A loop histidine, set between two prolines, was the landmark of this site on hexitol phosphatase HxpB from Bacteroidota. The starting binder was a helical miniprotein of 94 residues. All structures and binding effects described here were computed, and none were measured.

Target sequence: MNFEAVIFDMDGVLIDSEPFWRKAEIEVFKTVGLNLTEADCMKTTGYRFDEVVEYWFHQSPWHGKTTAQIAEEVISKMEHYMLHEAPLMQGVEETVKHAQALGYKTAVASSSAIKLIRAMAQRLGGQHLFQALVSAEFEAHGKPHPAVFLTAAKQLGVKPERCLVIEDSIAGVIAAKAAKMTCVAIPYSFDFENPKFAIADFKFHNMLELKSWLQ

Starting binder: MEELDEDEYLKLWDLFFEKAEKAFEKLAKEYGLSINFKGDFIYLFSLKFAFGDFDDKPFGPFFSFFDDITRKIFLEFYEEVWEEVWKEFEEEKK

In silico complex, binder last:
Amino acid sequence: MNFEAVIFDMDGVLIDSEPFWRKAEIEVFKTVGLNLTEADCMKTTGYRFDEVVEYWFHQSPWHGKTTAQIAEEVISKMEHYMLHEAPLMQGVEETVKHAQALGYKTAVASSSAIKLIRAMAQRLGGQHLFQALVSAEFEAHGKPHPAVFLTAAKQLGVKPERCLVIEDSIAGVIAAKAAKMTCVAIPYSFDFENPKFAIADFKFHNMLELKSWLQ
Amino acid sequence: MEELDEDEYLKLWDLFFEKAEKAFEKLAKEYGLSINFKGDFIYLFSLKFAFGDFDDKPFGPFFSFFDDITRKIFLEFYEEVWEEVWKEFEEEKK
Repeated sequence: MNFEAVIFDMDGVLIDSEPFWRKAEIEVFKTVGLNLTEADCMKTTGYRFDEVVEYWFHQSPWHGKTTAQIAEEVISKMEHYMLHEAPLMQGVEETVKHAQALGYKTAVASSSAIKLIRAMAQRLGGQHLFQALVSAEFEAHGKPHPAVFLTAAKQLGVKPERCLVIEDSIAGVIAAKAAKMTCVAIPYSFDFENPKFAIADFKFHNMLELKSWLQ
Repeated sequence: MEELDEDEYLKLWDLFFEKAEKAFEKLAKEYGLSINFKGDFIYLFSLKFAFGDFDDKPFGPFFSFFDDITRKIFLEFYEEVWEEVWKEFEEEKK
């Protein structure tokens, strides 16, 4: 394998943000009378957040706030959590530094809004740490559409076949393979045995296994 | 499929996504489907488009949760979607 770049997903790969997404959703939807549970929030895991808000509006229409206002309120809460509270995934700092020390170009490519990616990057030492921060919010479609990964490769000046993608989700693995890239899956422990991850090129338990594997 | 540059490939994916979502909306009205099924529908379409020329990739885990009727509906709608996508893609290249 002859890689020149490592492209990291954000949520569930670099930062343990999913519990905070659920917290923010529950808090904000409550302001319009929706009392969502953790289980309700898990039903929409993996979707771009504008789609999540539209889903709940169609299920239980509310008054007083637009779907855009609800989305912005959740994103604003998530920005705070990304900056101050959500923990980095285990082994992230040393793994990112290791990849860079080996000479790999590095990028973040996420379905999350660019402000959230920038907030997470502050936690890792600043936005300059990665050569590219790419959000699917500026693409017509999010994962499993390959655009976010292809945009990242273009910004890095690296051919897709020389890119390694690190993902935790089925949709992300599909997007990486659709982008003609090599993909490492690092699923959450509860999802590790999901046979759908067989479409990834490699599967590891955590970032430290990725670090040991990188040469 | 013909050799595509990156911009053409992305355009094909954009068209595919738009037509697949429209196909799902039609299917959802006809059969009363949920958002979770929409996700599975888009994933299956994306897999078939992305991996259509490989022999050994495991589609089984994605089809094993669908009955024969659902799989037949998927394949019929995929062919309709692909025909619309290719027709529009060829027209836009002109």

In the starting model, the binder's first helix lay across that histidine, target His145, touching it with Trp13, Asp14 and Phe17. The second helix covered target Pro144, Ile174 and Ala178, and the third reached Ile199. A script chose the edits, and each mutant was built on and compared with the working design, the best one up to that point.

## Mutant 1: P58K

P58K was flagged for a predicted gain in affinity. Pro58, in the binder's third helix, had no lasting contact with the target, whereas lysine lay against target Ile199. Its long aliphatic stem probably supplied useful packing, and removing proline may also have eased the helix. Although binder Ile35 lost its contacts with target Tyr47 and Tyr55, this mutant became the working design.

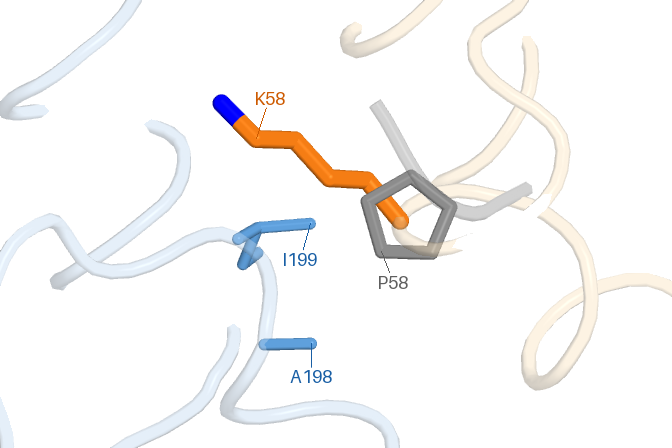
P58K beside target Ala198 and Ile199, with the old side chain in gray, the new one in orange and target residues in blue. Throughout, dashed lines are the polar contacts of just the one model drawn; the discussion ignores those that don't recur across predictions.

## Mutant 2: A50M

A50M, compared with the working design, was predicted to reduce affinity. Ala50, in the second helix, sat against target Ala178 and made a backbone hydrogen bond to target Lys180. Methionine added contact with target Lys177 but gave up that bond, and binder Leu47 came away from target Ile174. The longer side chain may have propped the helix off the surface. The edit was dropped.

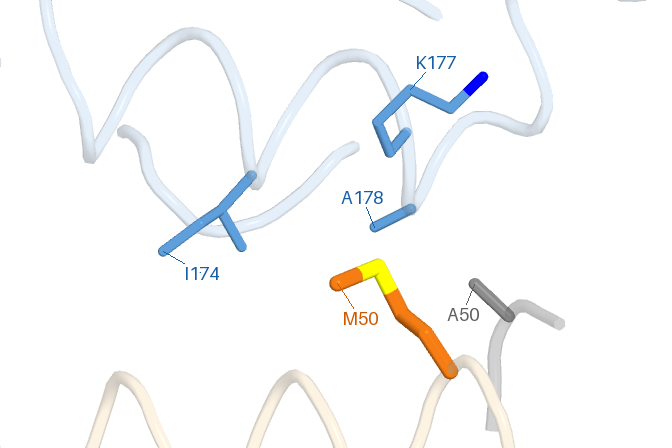
A50M with target Ile174, Lys177 and Ala178.

## Mutant 3: I35E+Y43L

In the I35E+Y43L mutant, predicted recognition of the target was better. Both positions lay in the second helix. Ile35 had no stable contact, and glutamate only grazed target Tyr55 and His58. Leu43 kept the tyrosine's contacts with target Pro144, Ala171 and Ile174, though not Ile170, while binder Phe51 gained target Ile199. Leucine may have seated more easily on this nonpolar patch, but neither edit was tested alone. Both entered the working design.

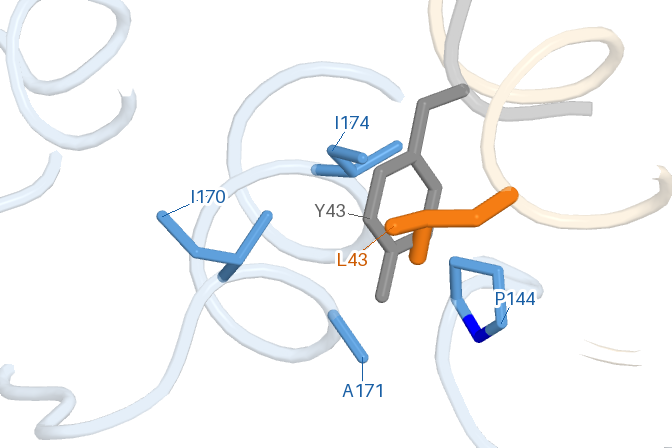
Y43L among target Pro144, Ile170, Ala171 and Ile174.

## Mutant 4: Y31E+F65L

Y31E+F65L was flagged for a predicted loss of affinity. Position 31, in the first helix, stayed clear of the target with either side chain. Loop residue Phe65 had no persistent contact in the working design, while leucine reached target Pro195 and Lys196. Binder Pro61 lost those same partners, however, and binder Asn36 lost its hydrogen bond to target Gln59. The new packing seemed to replace existing contacts, though the cost could not be assigned to either edit. Neither was kept.

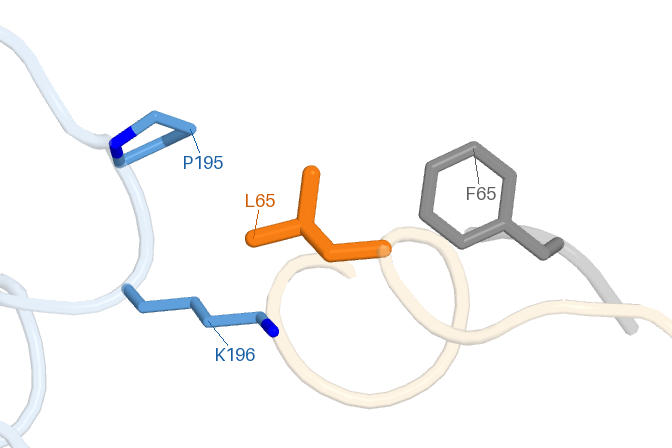
F65L near target Pro195 and Lys196, with the old binder laid onto the new pose.

## Mutant 5: F62Q

F62Q was expected to weaken binding relative to the working design. Phe62, in the third helix, rested on target Ile170, Ile199 and Lys196. Glutamine merely brushed target Pro195, and neighboring binder Pro61 lost its packing too. A polar amide was probably a poor substitute for a broad ring between isoleucines and a lysine stem. Phe62 stayed.

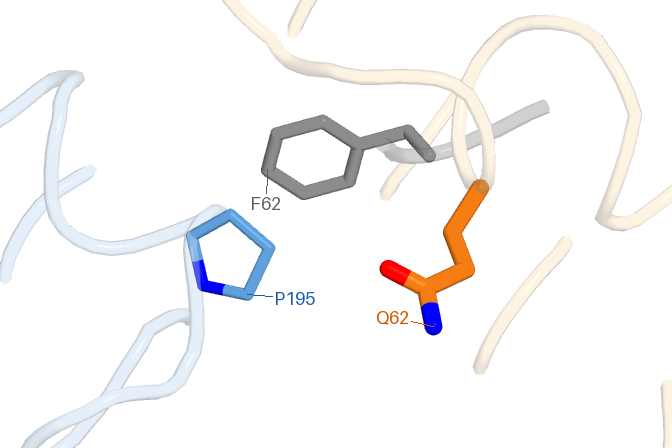
F62Q near target Pro195, with the old binder laid onto the new pose.

## Mutant 6: G39K

In the G39K mutant, modelled recognition of the target was essentially intact. Gly39, in the second helix, hardly reached target Tyr47, and lysine settled against it. There was evidently room for a long side chain, but the contact may have been too exposed to repay the cost of ordering it. The working design kept glycine.

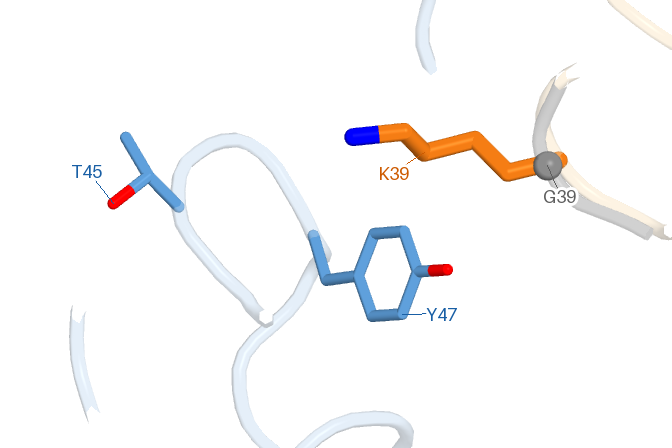
G39K beside target Thr45 and Tyr47.

## Mutant 7: D14E

D14E drew a flag for lower predicted affinity. Asp14, in the first helix, hydrogen bonded to target His145. Glutamate kept that bond, added one to target His141 and also leaned on His145, so the contacts alone did not explain the loss. Possibly the shorter aspartate presented its carboxylate with better geometry and less flexibility. The edit was not carried forward.

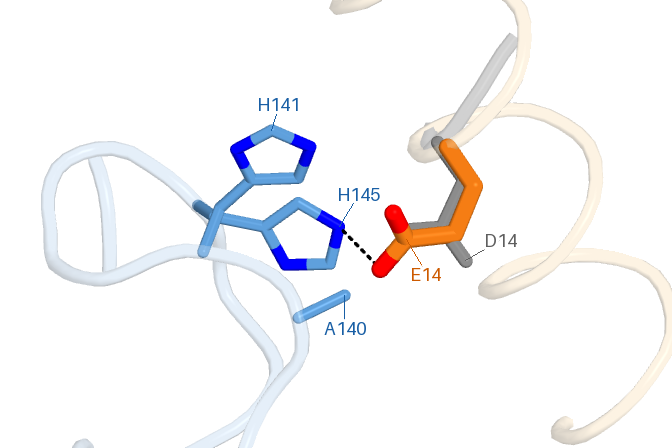
D14E with target Ala140, His141 and His145.

## Mutant 8: S46Y

S46Y, against the working design, was predicted to reduce affinity sharply. Serine and tyrosine both touched target Pro144 from the second helix, so the ring gained no new partner. Elsewhere, binder Asp40 formed a salt bridge with target Lys196, and binder Asn36 let go of target Gln59. These shifts suggested that the ring crowded a close approach and nudged the helix. Ser46 was retained.

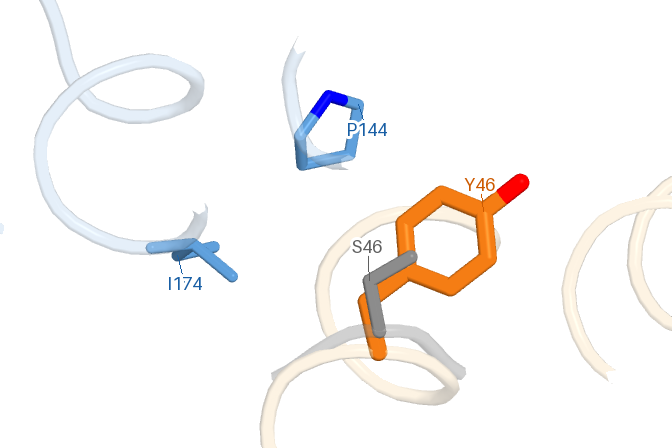
S46Y with target Pro144 and Ile174.

## Mutant 9: L47D

In the L47D mutant, predicted recognition was far poorer. Binder Leu47, in the second helix, bridged target Ile174 and Ile199, and aspartate held neither. Binder Leu43 picked up target Ile170, but the bond from binder Asn36 to target Gln59 disappeared. The likely cost was twofold: hydrophobic packing was removed, and a charge faced a surface that could not pair with it. The edit was discarded.

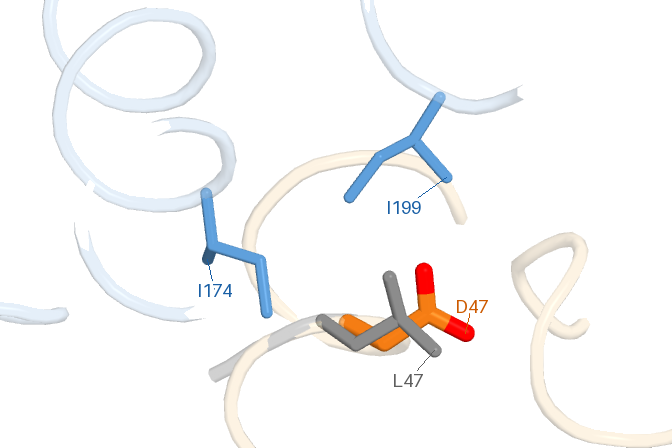
L47D facing target Ile174 and Ile199.

## Mutant 10: L43I

L43I was flagged for a computed drop in affinity. Isoleucine touched the same target residues as binder Leu43, namely Pro144, Ala171 and Ile174, leaving no lost contact to blame. It branches closer to the backbone than leucine or the original tyrosine, which may have suited the helix or the patch less well. Leucine remained.

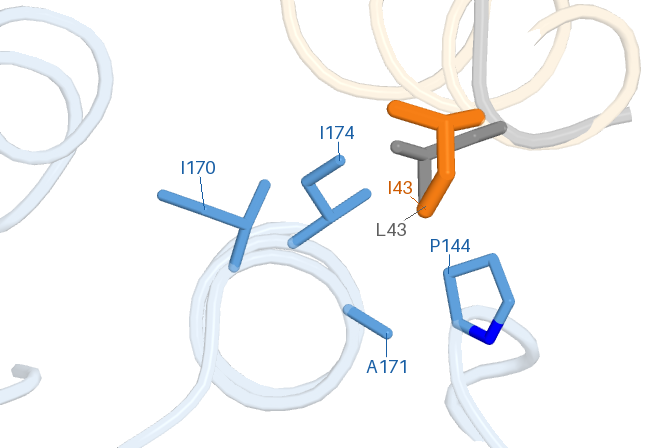
L43I among target Pro144, Ile170, Ala171 and Ile174.

## Mutant 11: D14I

D14I was predicted to bind much more weakly than the working design. Isoleucine could not make the aspartate's hydrogen bond to target His145 and lay against target Ala140 and His141 instead. Further along the first helix, binder Glu6 and Leu10 slipped off target Leu150. The polar bond may have helped hold this helix in register, a job that nonpolar contact did not take over. Asp14 was kept.

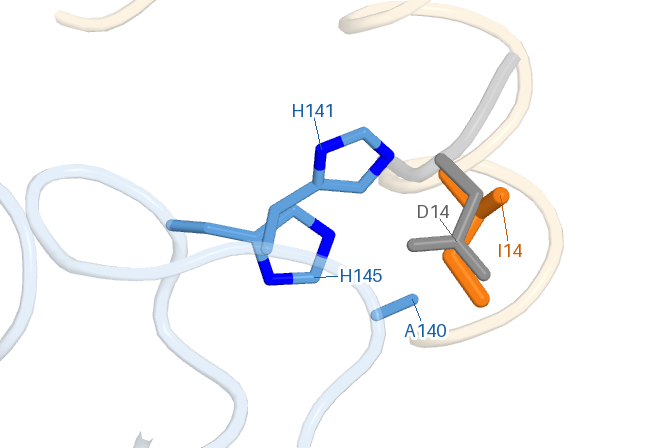
D14I beside target Ala140, His141 and His145.

## Mutant 12: D14L

In the D14L mutant, computed recognition of the target was much poorer. The complex could not be modelled with confidence, so the leucine's contacts were unknown. Like isoleucine, it had no way to hydrogen bond to target His145. Together with the milder loss for glutamate, this suggested that binder position 14 needed a hydrogen-bonding group at the right reach. The working design was unchanged.

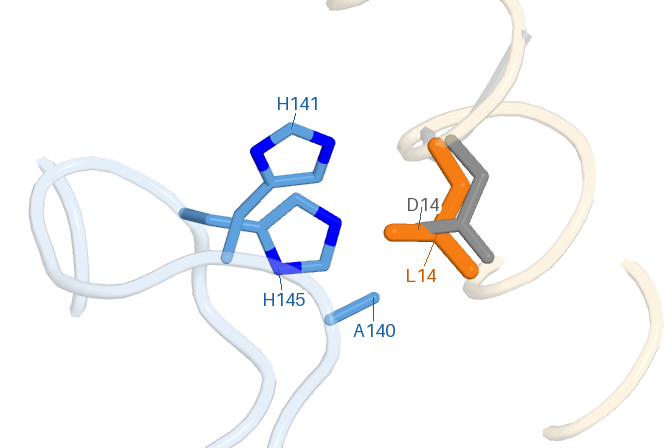
D14L with target Ala140, His141 and His145.

## Mutant 13: W13Y

W13Y was flagged for a large predicted loss of affinity. Trp13, in the first helix, covered target His145, Pro146 and Ala178, and tyrosine touched them all as well. The only contact lost was the distant bond from binder Asn36 to target Gln59, which hardly accounted for so large an effect. The wider indole probably filled this space more completely than a phenol could. Tryptophan stayed.

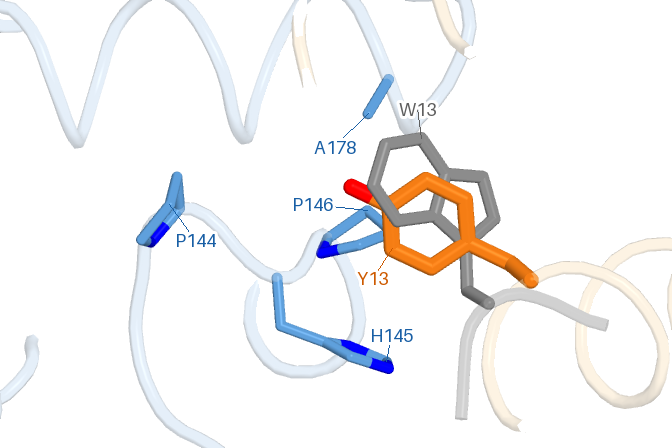
W13Y against target Pro144, His145, Pro146 and Ala178.

## Mutant 14: F17Y+S46A

F17Y+S46A, compared with the working design, was predicted to roughly preserve affinity. In the first helix, Tyr17 kept the phenylalanine's packing on target His141, Pro144 and His145 and added a hydrogen bond to the His145 backbone. Binder Ala46 touched target Pro144 as serine had. Both edits may have been harmless because they changed size so little, or their effects may have canceled. Neither was adopted.

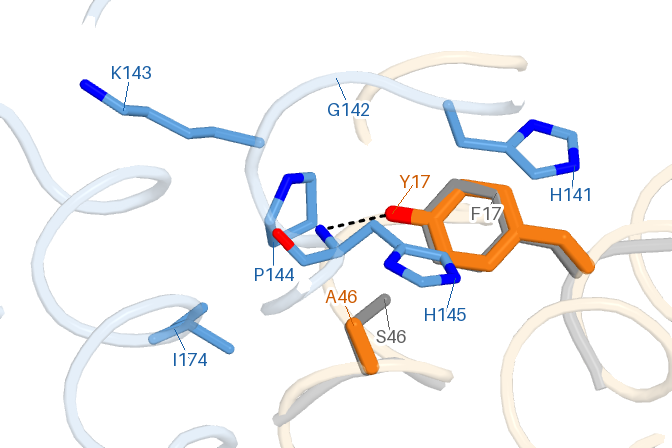
F17Y+S46A around the target loop from His141 to His145, with target Ile174.

## Mutant 15: F17Y+Y78R

In the F17Y+Y78R mutant, modelled recognition was far poorer. Binder Tyr17 held only target His141, losing the phenylalanine's contacts with Pro144 and His145. Binder Leu47 also left target Ile199, and binder Pro61 left target Pro195 and Lys196. Position 78, in the fourth helix, lay off the interface before and after. Since Tyr17 had been tolerated alongside S46A, arginine may have disturbed the binder's own packing, but no single edit tested this. Both were dropped.

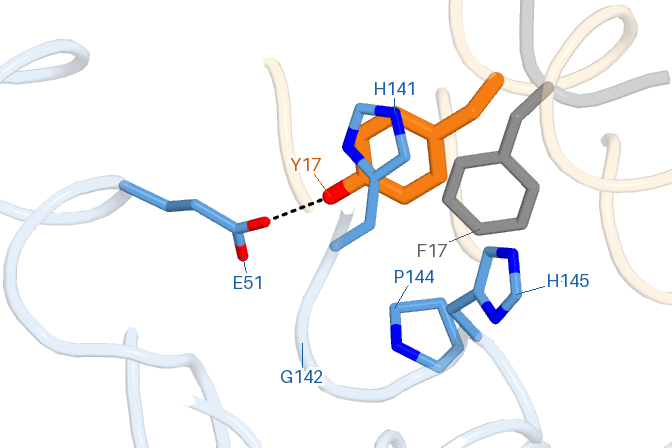
F17Y near target Glu51, His141, Pro144 and His145.

## Mutant 16: N36Y+A50S

N36Y+A50S carried a flag for reduced predicted affinity. Asn36, in the second helix, hydrogen bonded to target Tyr55 and Gln59, whereas tyrosine lost those bonds and rested on target Lys43. Binder Ser50 still touched target Ala178, bringing a hydroxyl up to a nonpolar partner. Either change could have been costly, and neither was kept.

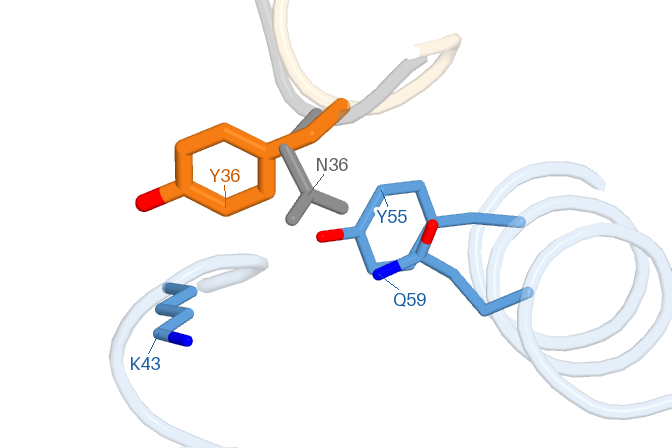
N36Y with target Lys43, Tyr55 and Gln59.

## The final design

The best design overall was mutant 3, carrying I35E+Y43L+P58K. It was predicted to bind far better than the starting binder, and its interface was modelled with confidence.

Final binder: MEELDEDEYLKLWDLFFEKAEKAFEKLAKEYGLSENFKGDFILLFSLKFAFGDFDDKKFGPFFSFFDDITRKIFLEFYEEVWEEVWKEFEEEKK

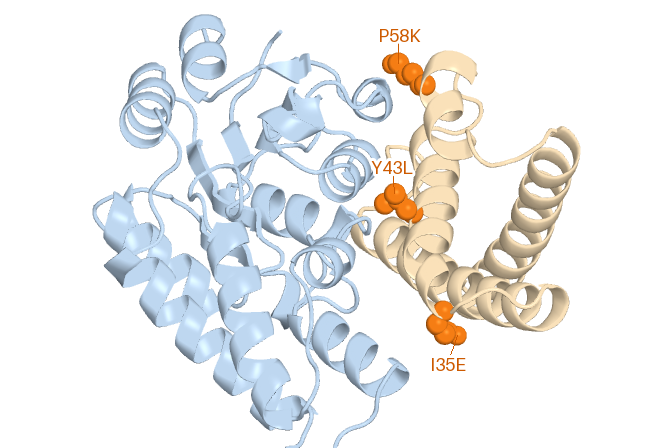
The final complex, with the target in pale blue, the binder in pale orange and the side chains that differ from the start as orange spheres.

## What the target wanted

At the target's His145 loop, the predictions favored a short hydrogen-bonding side chain, binder Asp14, beside the broad ring of Trp13 and an aromatic at position 17. Across target Pro144, Ile170, Ile174 and Ile199, they favored nonpolar packing from binder Leu43, Leu47 and Phe62, extended by the stem of Lys58. Small binder residues suited the close approaches, with serine or perhaps alanine at 46 and alanine at 50. Binder Asn36 offered hydrogen bonds to target Tyr55 and Gln59, though its value was never isolated.

On the binder, the predictions argued against nonpolar or longer side chains at 14, a smaller ring at 13, isoleucine at 43, bulk at 46 or 50, and charged or polar groups at 47 or 62. Added contacts often brought no predicted benefit, and fit appeared to matter more than reach.